# A helical minibinder against a secreted Fusarium protein

The target is a small secreted protein from the fungus Fusarium, or possibly one domain of it. Its binding site is a face of beta strands bordered by loops.

Target sequence: MQFSLAFLAAVLSATSVSAAPTEQAVNMMAAAPQWTIESMQRSCAKDDSSCTWNFKIDTHKGAATACKFVVKGSKASQRNGGPVKCGDYTVTSGWSGQFGPGNGFTTFSVVSSKRQIVWPAYTDKQVQGGKVVKPDQSYAPANLPN

The starting minibinder has 88 residues and three helices: MSEELKKEKKKFKKLFKELKKKYRKKMKELKKRAEEEPDEETLQMAIQFLLWVQAVINMAEKYGDEEAIEILETFKEKLLELWGKLEQ

Structure prediction before any mutation:
């Protein structure tokens, strides 16, 4: 598939928006601007009964949208969350332990009312201790099919 | 480079063989449920499965496993189509 996320992930994997497409993509710049997930941070209760994710969704077309996304329950750091409405966006999270102990990974879907979507992803290690993820991560939105 | 990356890639290939079987089974079950119970719970199951698939895509990309990427993108396409149908 030409629009595969493998292509988009390769563009975003090492850099935010500094890797401007210079080759094949120049005449294919019809895609929406990159969305930036700003100041991603997860804070969990000591007993892991609740985790709160705080971040902003910035499409660079106005003010960024603040999102407070709460996951509750036993072992909250390893639970799926959502859906939660953050302004125009619906946010869902899924935690994966499929890669074994210590390699946990959370993936979000962030969907706008115009059916554009990004899949931000963060390792448990990136968010442990409540640290803010730096640098901010950017993703090219895709379209959800009708 | 590294010997550690090569070890991780071997572990991923073993894991992916098992995940592929699990995902094929899960896809069949989800499609059947979507036909019988096209409700919000089924939609959330599809979205969660898509998030799991995306996580494995990210890992396959880390290790440059093009074959795994192709297979996983096929699951993702089917899940995106299912997502669209369940919202209609």
């Amino acid at each position: 598939m030409q629009f595969s996320l493998a292509f988009l992930a390769a563009v975003l994997s090492a850099t935010s928006v500094s890797a401007a497409p210079t080759e094949q993509a120049v005449n294919m710049m019809a895609a929406a601007p990159q969305w930036t997930i700003e100041s991603m941070q997860r804070s969990c209760a000591k007993d892991d009964s609740s985790c709160t994710w705080n971040f902003k969704i910035d499409t660079h077309k106005g003010a960024a949208t603040a999102c407070k996304f709460v996951v509750k329950g036993s072992k909250a750091s390893q639970r799926n969350g959502g859906p939660v409405k953050c302004g125009d966006y619906t946010v869902t999270s899924g935690w994966s332990g499929q890669f074994g102990p210590g390699n946990g990974f959370t993936t979000f879907s962030v969907v706008s009312s115009k059916r554009q979507i990004v899949w931000p992803a963060y390792t448990d290690k990136q968010v442990q201790g409540g640290k803010v993820v730096k640098p901010d991560q950017s993703y090219a939105p895709a379209n959800l099919p009708n | 480079m590294s010997e550690e990356l090569k070890k991780e890639k071997k572990k991923f290939k073993k894991l992916f063989k098992e995940l592929k079987k699990k995902y094929r089974k899960k896809m069949k079950e989800l499609k059947k449920r979507a036909e019988e119970e096209p409700d919000e719970e089924t939609l959330q199951m599809a979205i969660q499965f898509l998030l799991w698939v995306q996580a494995v895509i990210n890992m396959a990309e880390k290790y440059g496993d093009e074959e795994a990427i192709e297979i996983l993108e096929t699951f993702k396409e089917k899940l995106l189509e299912l997502w669209g149908k369940l919202e209609q």

All structures and binding effects here are computed estimates that no experiment has tested. Each design makes replacements in the baseline, the best binder so far, and is compared with it. Because replacements come in pairs, their separate roles can only be inferred.

## Helix 2 across the loops and strands

Is replacing Val56 with Thr and Met59 with Val bad news for binding? No, predicted binding rises. Both residues sit on helix 2. Val56 only grazes the target's Gln98 and Phe99, whereas threonine, similar in shape but carrying a hydroxyl, hydrogen-bonds to Gln98. Val59 keeps methionine's contact with target Phe99 using a less flexible side chain. Either could contribute, and both enter the baseline.

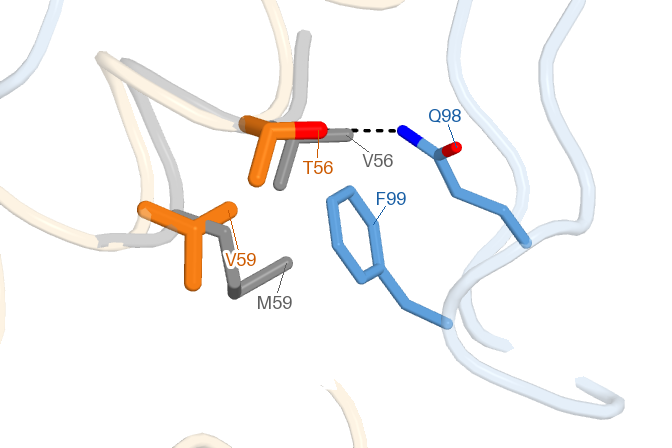
Val56 to Thr and Met59 to Val beside target Gln98 and Phe99, with old side chains gray, new ones orange and target residues blue. The close-ups each come from a single predicted structure, whose polar contacts are dashed; the text goes by what most predictions agree on, which may be fewer bonds.

How does a design with Gln44 to Asn and Leu50 to Phe compare with the baseline? It probably binds far more weakly. On helix 2, the shorter Asn44 nearly loses glutamine's contact with target Pro83. Phe50 presses against target Trp119, which leucine only brushes, and the binder shifts, bringing its Trp52 against target Ser96. The large ring may displace the helix, making the extra contact a poor bargain.

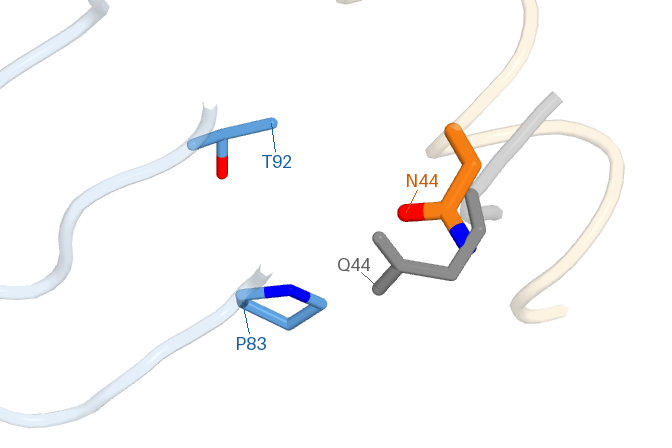
Gln44 to Asn, with target Pro83 and Thr92.

What effect do Leu51 to Val and Glu73 to Ser have? The predicted effect is strongly unfavourable. Leu51, on helix 2, lies across target Thr92, Ser93, Thr107, Phe108 and Ser109, while valine reaches only Thr107 and Trp119. The binder moves, its Tyr23 and Thr56 lose their hydrogen bonds to target Gln98, and helix 1 meets the target's Met1 and Phe3. Position 73, on helix 3, makes no lasting contact either way, so the likelier cause is that valine is too small for this patch.

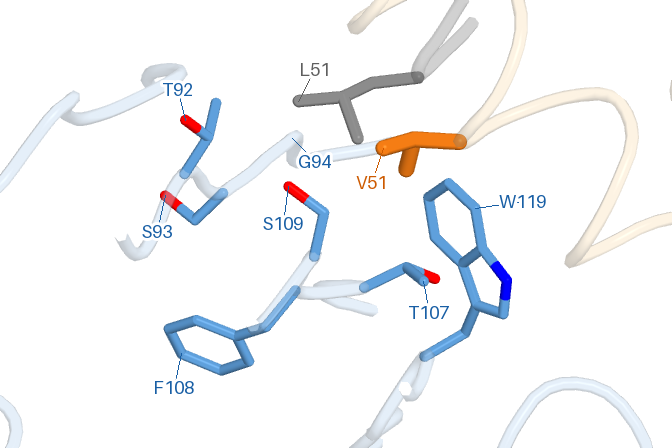
Leu51 to Val, with target Thr92, Ser93, Thr107, Phe108, Ser109 and Trp119.

Do Ile47 to Gln and Glu73 to Phe help or hurt? They are predicted to hurt badly. Ile47, on helix 2, rests on target Thr92, a contact that glutamine gives up. As the binder shifts, its Gln44 leaves target Pro83 and its Leu19 meets target Phe99. Position 73 again has no steady partner, suggesting that the nonpolar contact with Thr92 helps seat the helix.

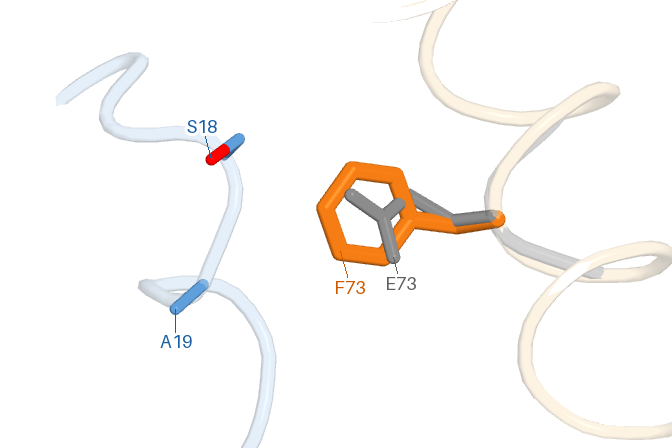
Glu73 to Phe, with target Ser18 and Ala19 and the old binder overlaid on the new pose.

Would a design with Gln54 to Glu and Glu77 to Ile be preferred? No, the baseline is expected to bind better. Position 54, on helix 2, lies against target Trp119 before and after, and position 77, on helix 3, stays clear of the target. The contacts do not explain the loss, though a negative charge may be costly beside the tryptophan ring.

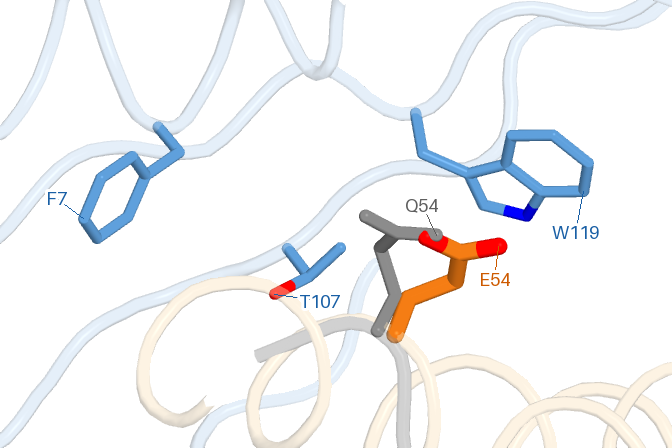
Gln54 to Glu, with target Phe7, Thr107 and Trp119.

In the model, do Leu19 to Glu and Gln48 to Val tighten or loosen the complex? They loosen it greatly. Gln48, on helix 2, hydrogen-bonds to target Asn80 and the backbone of target Ser93. Valine still touches Asn80, but its side chain cannot form those bonds. On helix 1, Glu19 keeps little of leucine's contact with target Gln98, and the shifted binder also loses the bond from Thr56 to Gln98. Both replacements plausibly contribute.

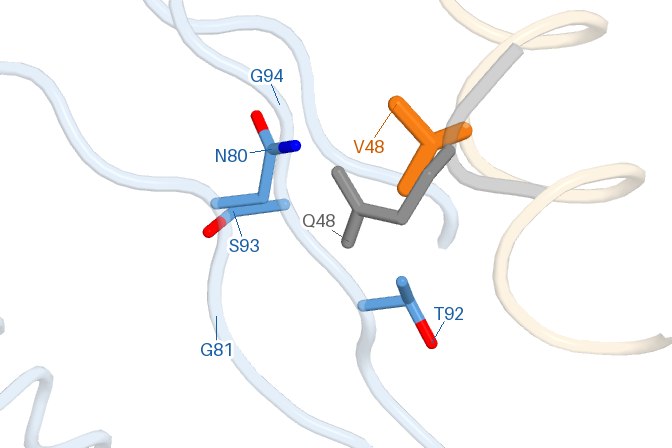
Gln48 to Val, with target Asn80, Gly81, Thr92, Ser93 and Gly94.

## Around the target's Gln98 and Phe99

Do Tyr23 to Arg and Glu77 to Asp spell trouble for binding? No, predicted binding is about the same, so the baseline stays. Tyr23, on helix 1, hydrogen-bonds to target Gln98, while arginine finds no steady partner. In the shifted pose, binder Trp52 hydrogen-bonds to Gln98, which may compensate. Position 77 remains out of contact.

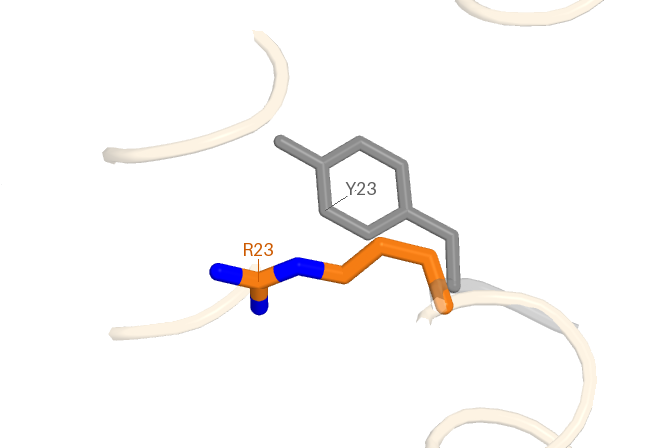
Tyr23 to Arg, with the old binder overlaid on the new pose and no target residue near enough to draw.

How do Tyr23 to Gln and Ala55 to Leu measure up against the baseline? This design probably falls far short. Gln23 also loses the bond to target Gln98, and binder Trp52 again forms one. Since that exchange is tolerated with Arg23, suspicion falls on position 55 of helix 2. Alanine fits against target Phe105, whereas leucine meets both Phe105 and Phe99, and the pose changes. There may be room here only for a small side chain.

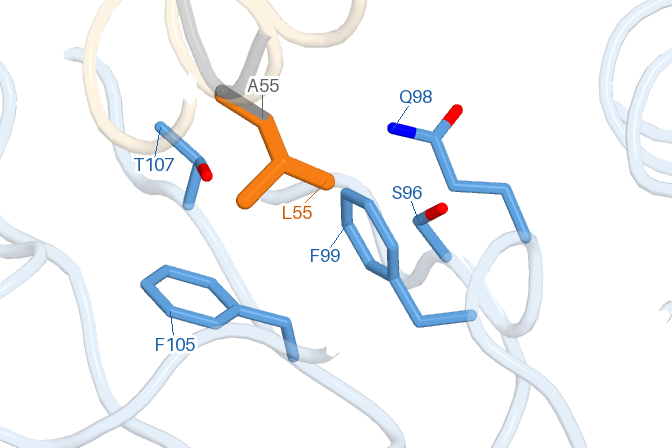
Ala55 to Leu, with target Gln98, Phe99 and Phe105 and the old binder overlaid on the new pose.

How would you characterise the effect of Gln44 to Gly and Trp52 to Asp? It is roughly neutral in the model, and neither is kept. On helix 2, glycine gives up the contact with target Pro83. Asp52 preserves tryptophan's packing and backbone hydrogen bond with target Gln98, and adds a bond to target Ser96 as the binder shifts. Gain and loss may cancel, but neither Gln44 nor the large ring at 52 appears essential.

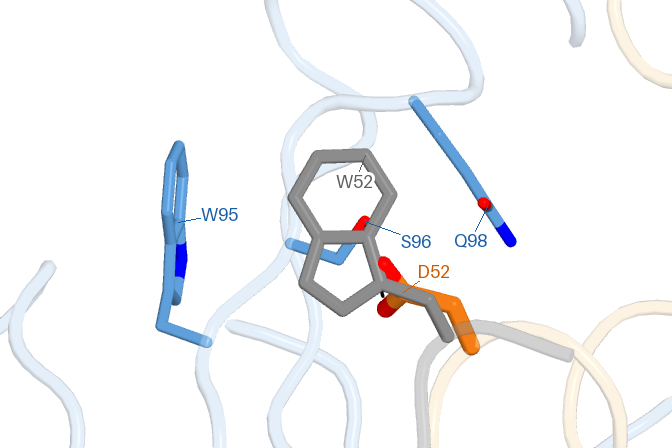
Trp52 to Asp, with target Trp95, Ser96 and Gln98.

Are Leu15 to Glu and Glu87 to Gly a help or a hindrance? They are a major hindrance to predicted binding. Leu15, on helix 1, sits against target Phe99, but glutamate only skims Phe99 and Phe7. On helix 3, Gly87 loses the salt bridge to target Arg115. The binder shifts, with Leu80 meeting target Trp119 and Trp83 meeting target Ser109, but these gains apparently cannot offset the lost nonpolar contact and charge pair.

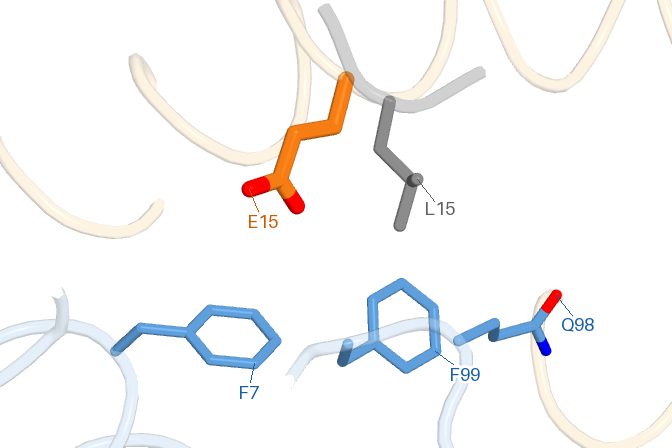
Leu15 to Glu, with target Phe7, Gln98 and Phe99.

## The strand face and its rim

Would Leu51 to Ile and Trp52 to Glu be a better choice for engaging the target? Yes, this design is predicted to bind better, and it becomes the baseline. On helix 2, Ile51 keeps target Thr92, Ser93, Thr107 and Ser109, and trades Phe108 for Trp119. Isoleucine branches like valine but has leucine's size, suggesting that this patch needs enough nonpolar bulk. Glu52 hardly reaches target Gln98, and the shift costs binder Tyr23 its bond to that residue. Ile51 is the more visible explanation, though the pair is not separated.

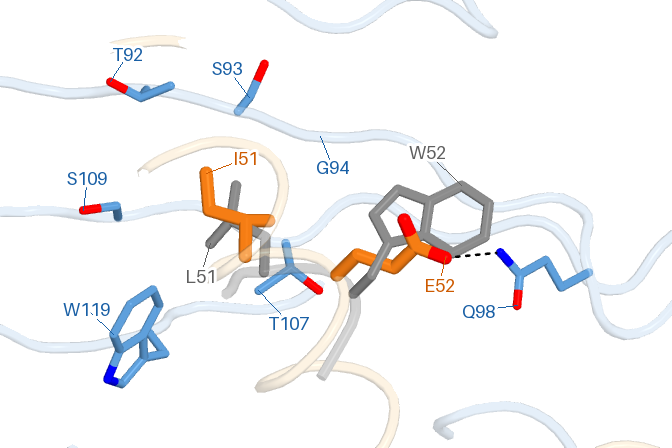
Leu51 to Ile and Trp52 to Glu, with target Thr92, Ser93, Gln98, Thr107, Ser109 and Trp119.

Is the modelled complex tighter or looser with Gln48 to Thr and Gly84 to Gln? It is looser. Thr48 touches target Asn80 but loses the hydrogen bonds to Asn80 and the Ser93 backbone, probably for lack of reach. On helix 3, where Gly84 has no steady contact, glutamine lies against target Asn146 and bonds to its backbone in a shifted pose. That gain seems too small to cover the loss at 48.

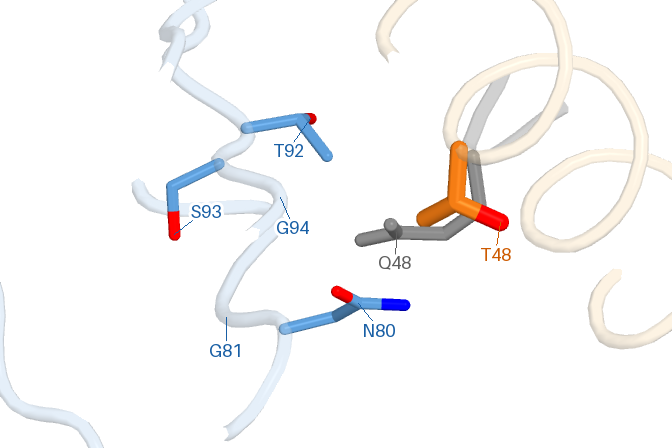
Gln48 to Thr, with target Asn80, Gly81, Thr92, Ser93 and Gly94.

Is it bad news to change Leu50 to Ala and Gly84 to Ser? No, computed binding improves, and both join the baseline. Ala50 still contacts target Trp119 from helix 2. On helix 3, Ser84 hydrogen-bonds to target Arg115 and to the backbone of target Pro145, against which it also rests. The binder shifts, settling its Leu80 onto target Trp119 and Leu144. The smaller residue at 50 may leave room for helix 3 to close in while serine secures it.

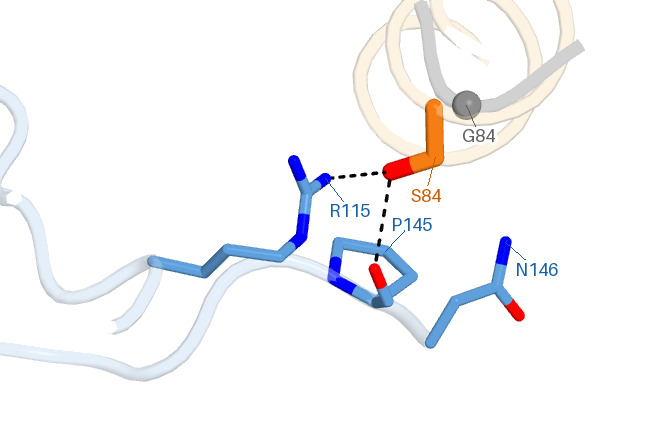
Gly84 to Ser, with target Arg115, Pro145 and Asn146.

Where do Lys62 to Asn and Glu77 to Met leave the binder relative to the baseline? They probably leave it about level, and neither is kept. Position 62, on helix 2, and position 77, on helix 3, make no lasting target contact before or after, which fits the lack of effect.

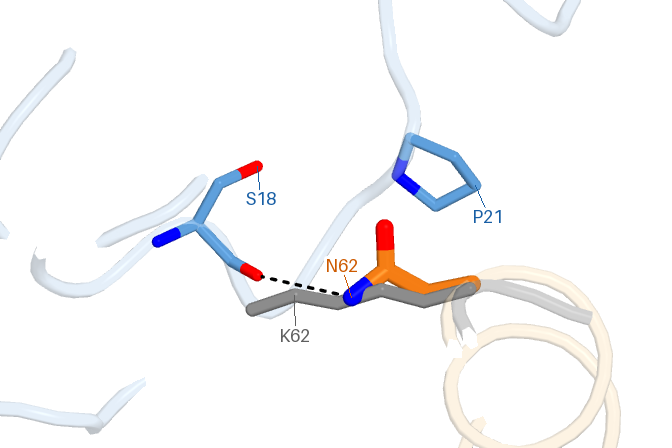
Lys62 to Asn, with target Ser18 and Pro21 and the old binder overlaid on the new pose.

What do Gln48 to Asp and Gln54 to Trp do to binding? The prediction is strongly unfavourable. The model finds no reliable placement for this binder, so its contacts are unknown. On helix 2, the short, charged aspartate may fail to reproduce glutamine's bonds to target Asn80 and Ser93, while tryptophan may be too bulky where Gln54 meets target Trp119.

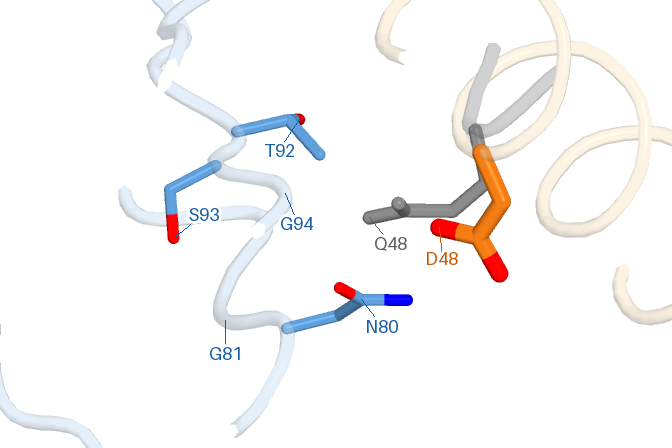
Gln48 to Asp, with target Asn80, Thr92 and Ser93 and the new design overlaid on the earlier pose.

Do Phe12 to Leu and Ala50 to Leu help or hurt? They are expected to hurt. On helix 1, position 12 leaves target Phe99 for Phe3 and Phe7, and binder Glu8 and Lys11 also engage the start of the target chain. Leu50 still touches target Trp119, but binder Leu80 loses Trp119 and Leu144, and Ser84 loses its bond to target Arg115. This partial reversal of the earlier gains supports a small residue at 50, although the change at 12 may share the blame.

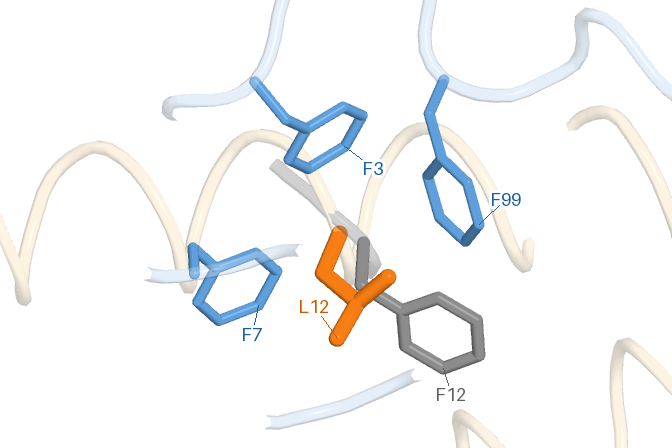
Phe12 to Leu, with target Phe3, Phe7 and Phe99 and the old binder overlaid on the new pose.

## What this target wants from a binder

The best design carries Ala50, Ile51, Glu52, Thr56, Val59 and Ser84. It is predicted to bind far better than the starting binder, with a confidently modelled interface.

Its sequence is: MSEELKKEKKKFKKLFKELKKKYRKKMKELKKRAEEEPDEETLQMAIQFAIEVQATINVAEKYGDEEAIEILETFKEKLLELWSKLEQ

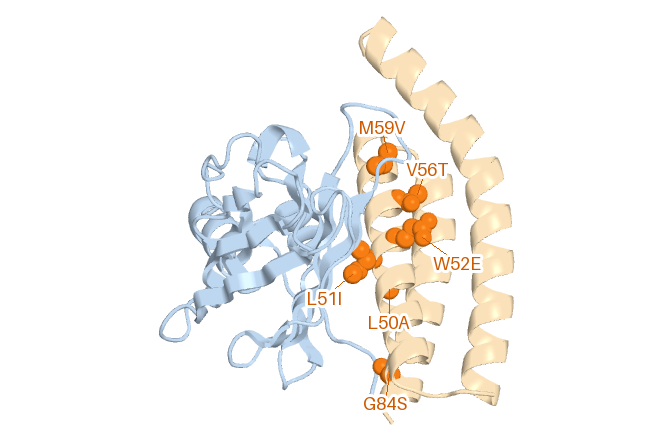
The final complex, with the target pale blue, the binder pale orange and side chains that differ from the start as orange spheres.

On helix 2, the predictions favor nonpolar side chains of the right size: Ile47 on target Thr92, Ile51 across the strands, and small alanines at 50 and 55 against target Trp119 and Phe105. They also favor glutamine at 48, long enough to bond to target Asn80 and the Ser93 backbone, and neutral Gln54 beside Trp119.

Target Phe99 is covered by the binder's nonpolar Phe12, Leu15 and Val59. Hydrogen bonds to target Gln98 seem more dispensable, and even the one from Thr56 is not among the final contacts. On helix 3, Leu80 and Trp83, never themselves replaced, cover the nonpolar patch around target Leu144, while small, polar Ser84 and acidic Glu87 engage target Arg115.

The predictions argue against shortening residues 48 or 51, adding bulk at 50, 54 or 55, putting polar or charged groups at 15, 19 or 47, and removing the acid at 87. Each of these warnings comes from paired replacements, and the one supported by the most designs is to keep Gln48.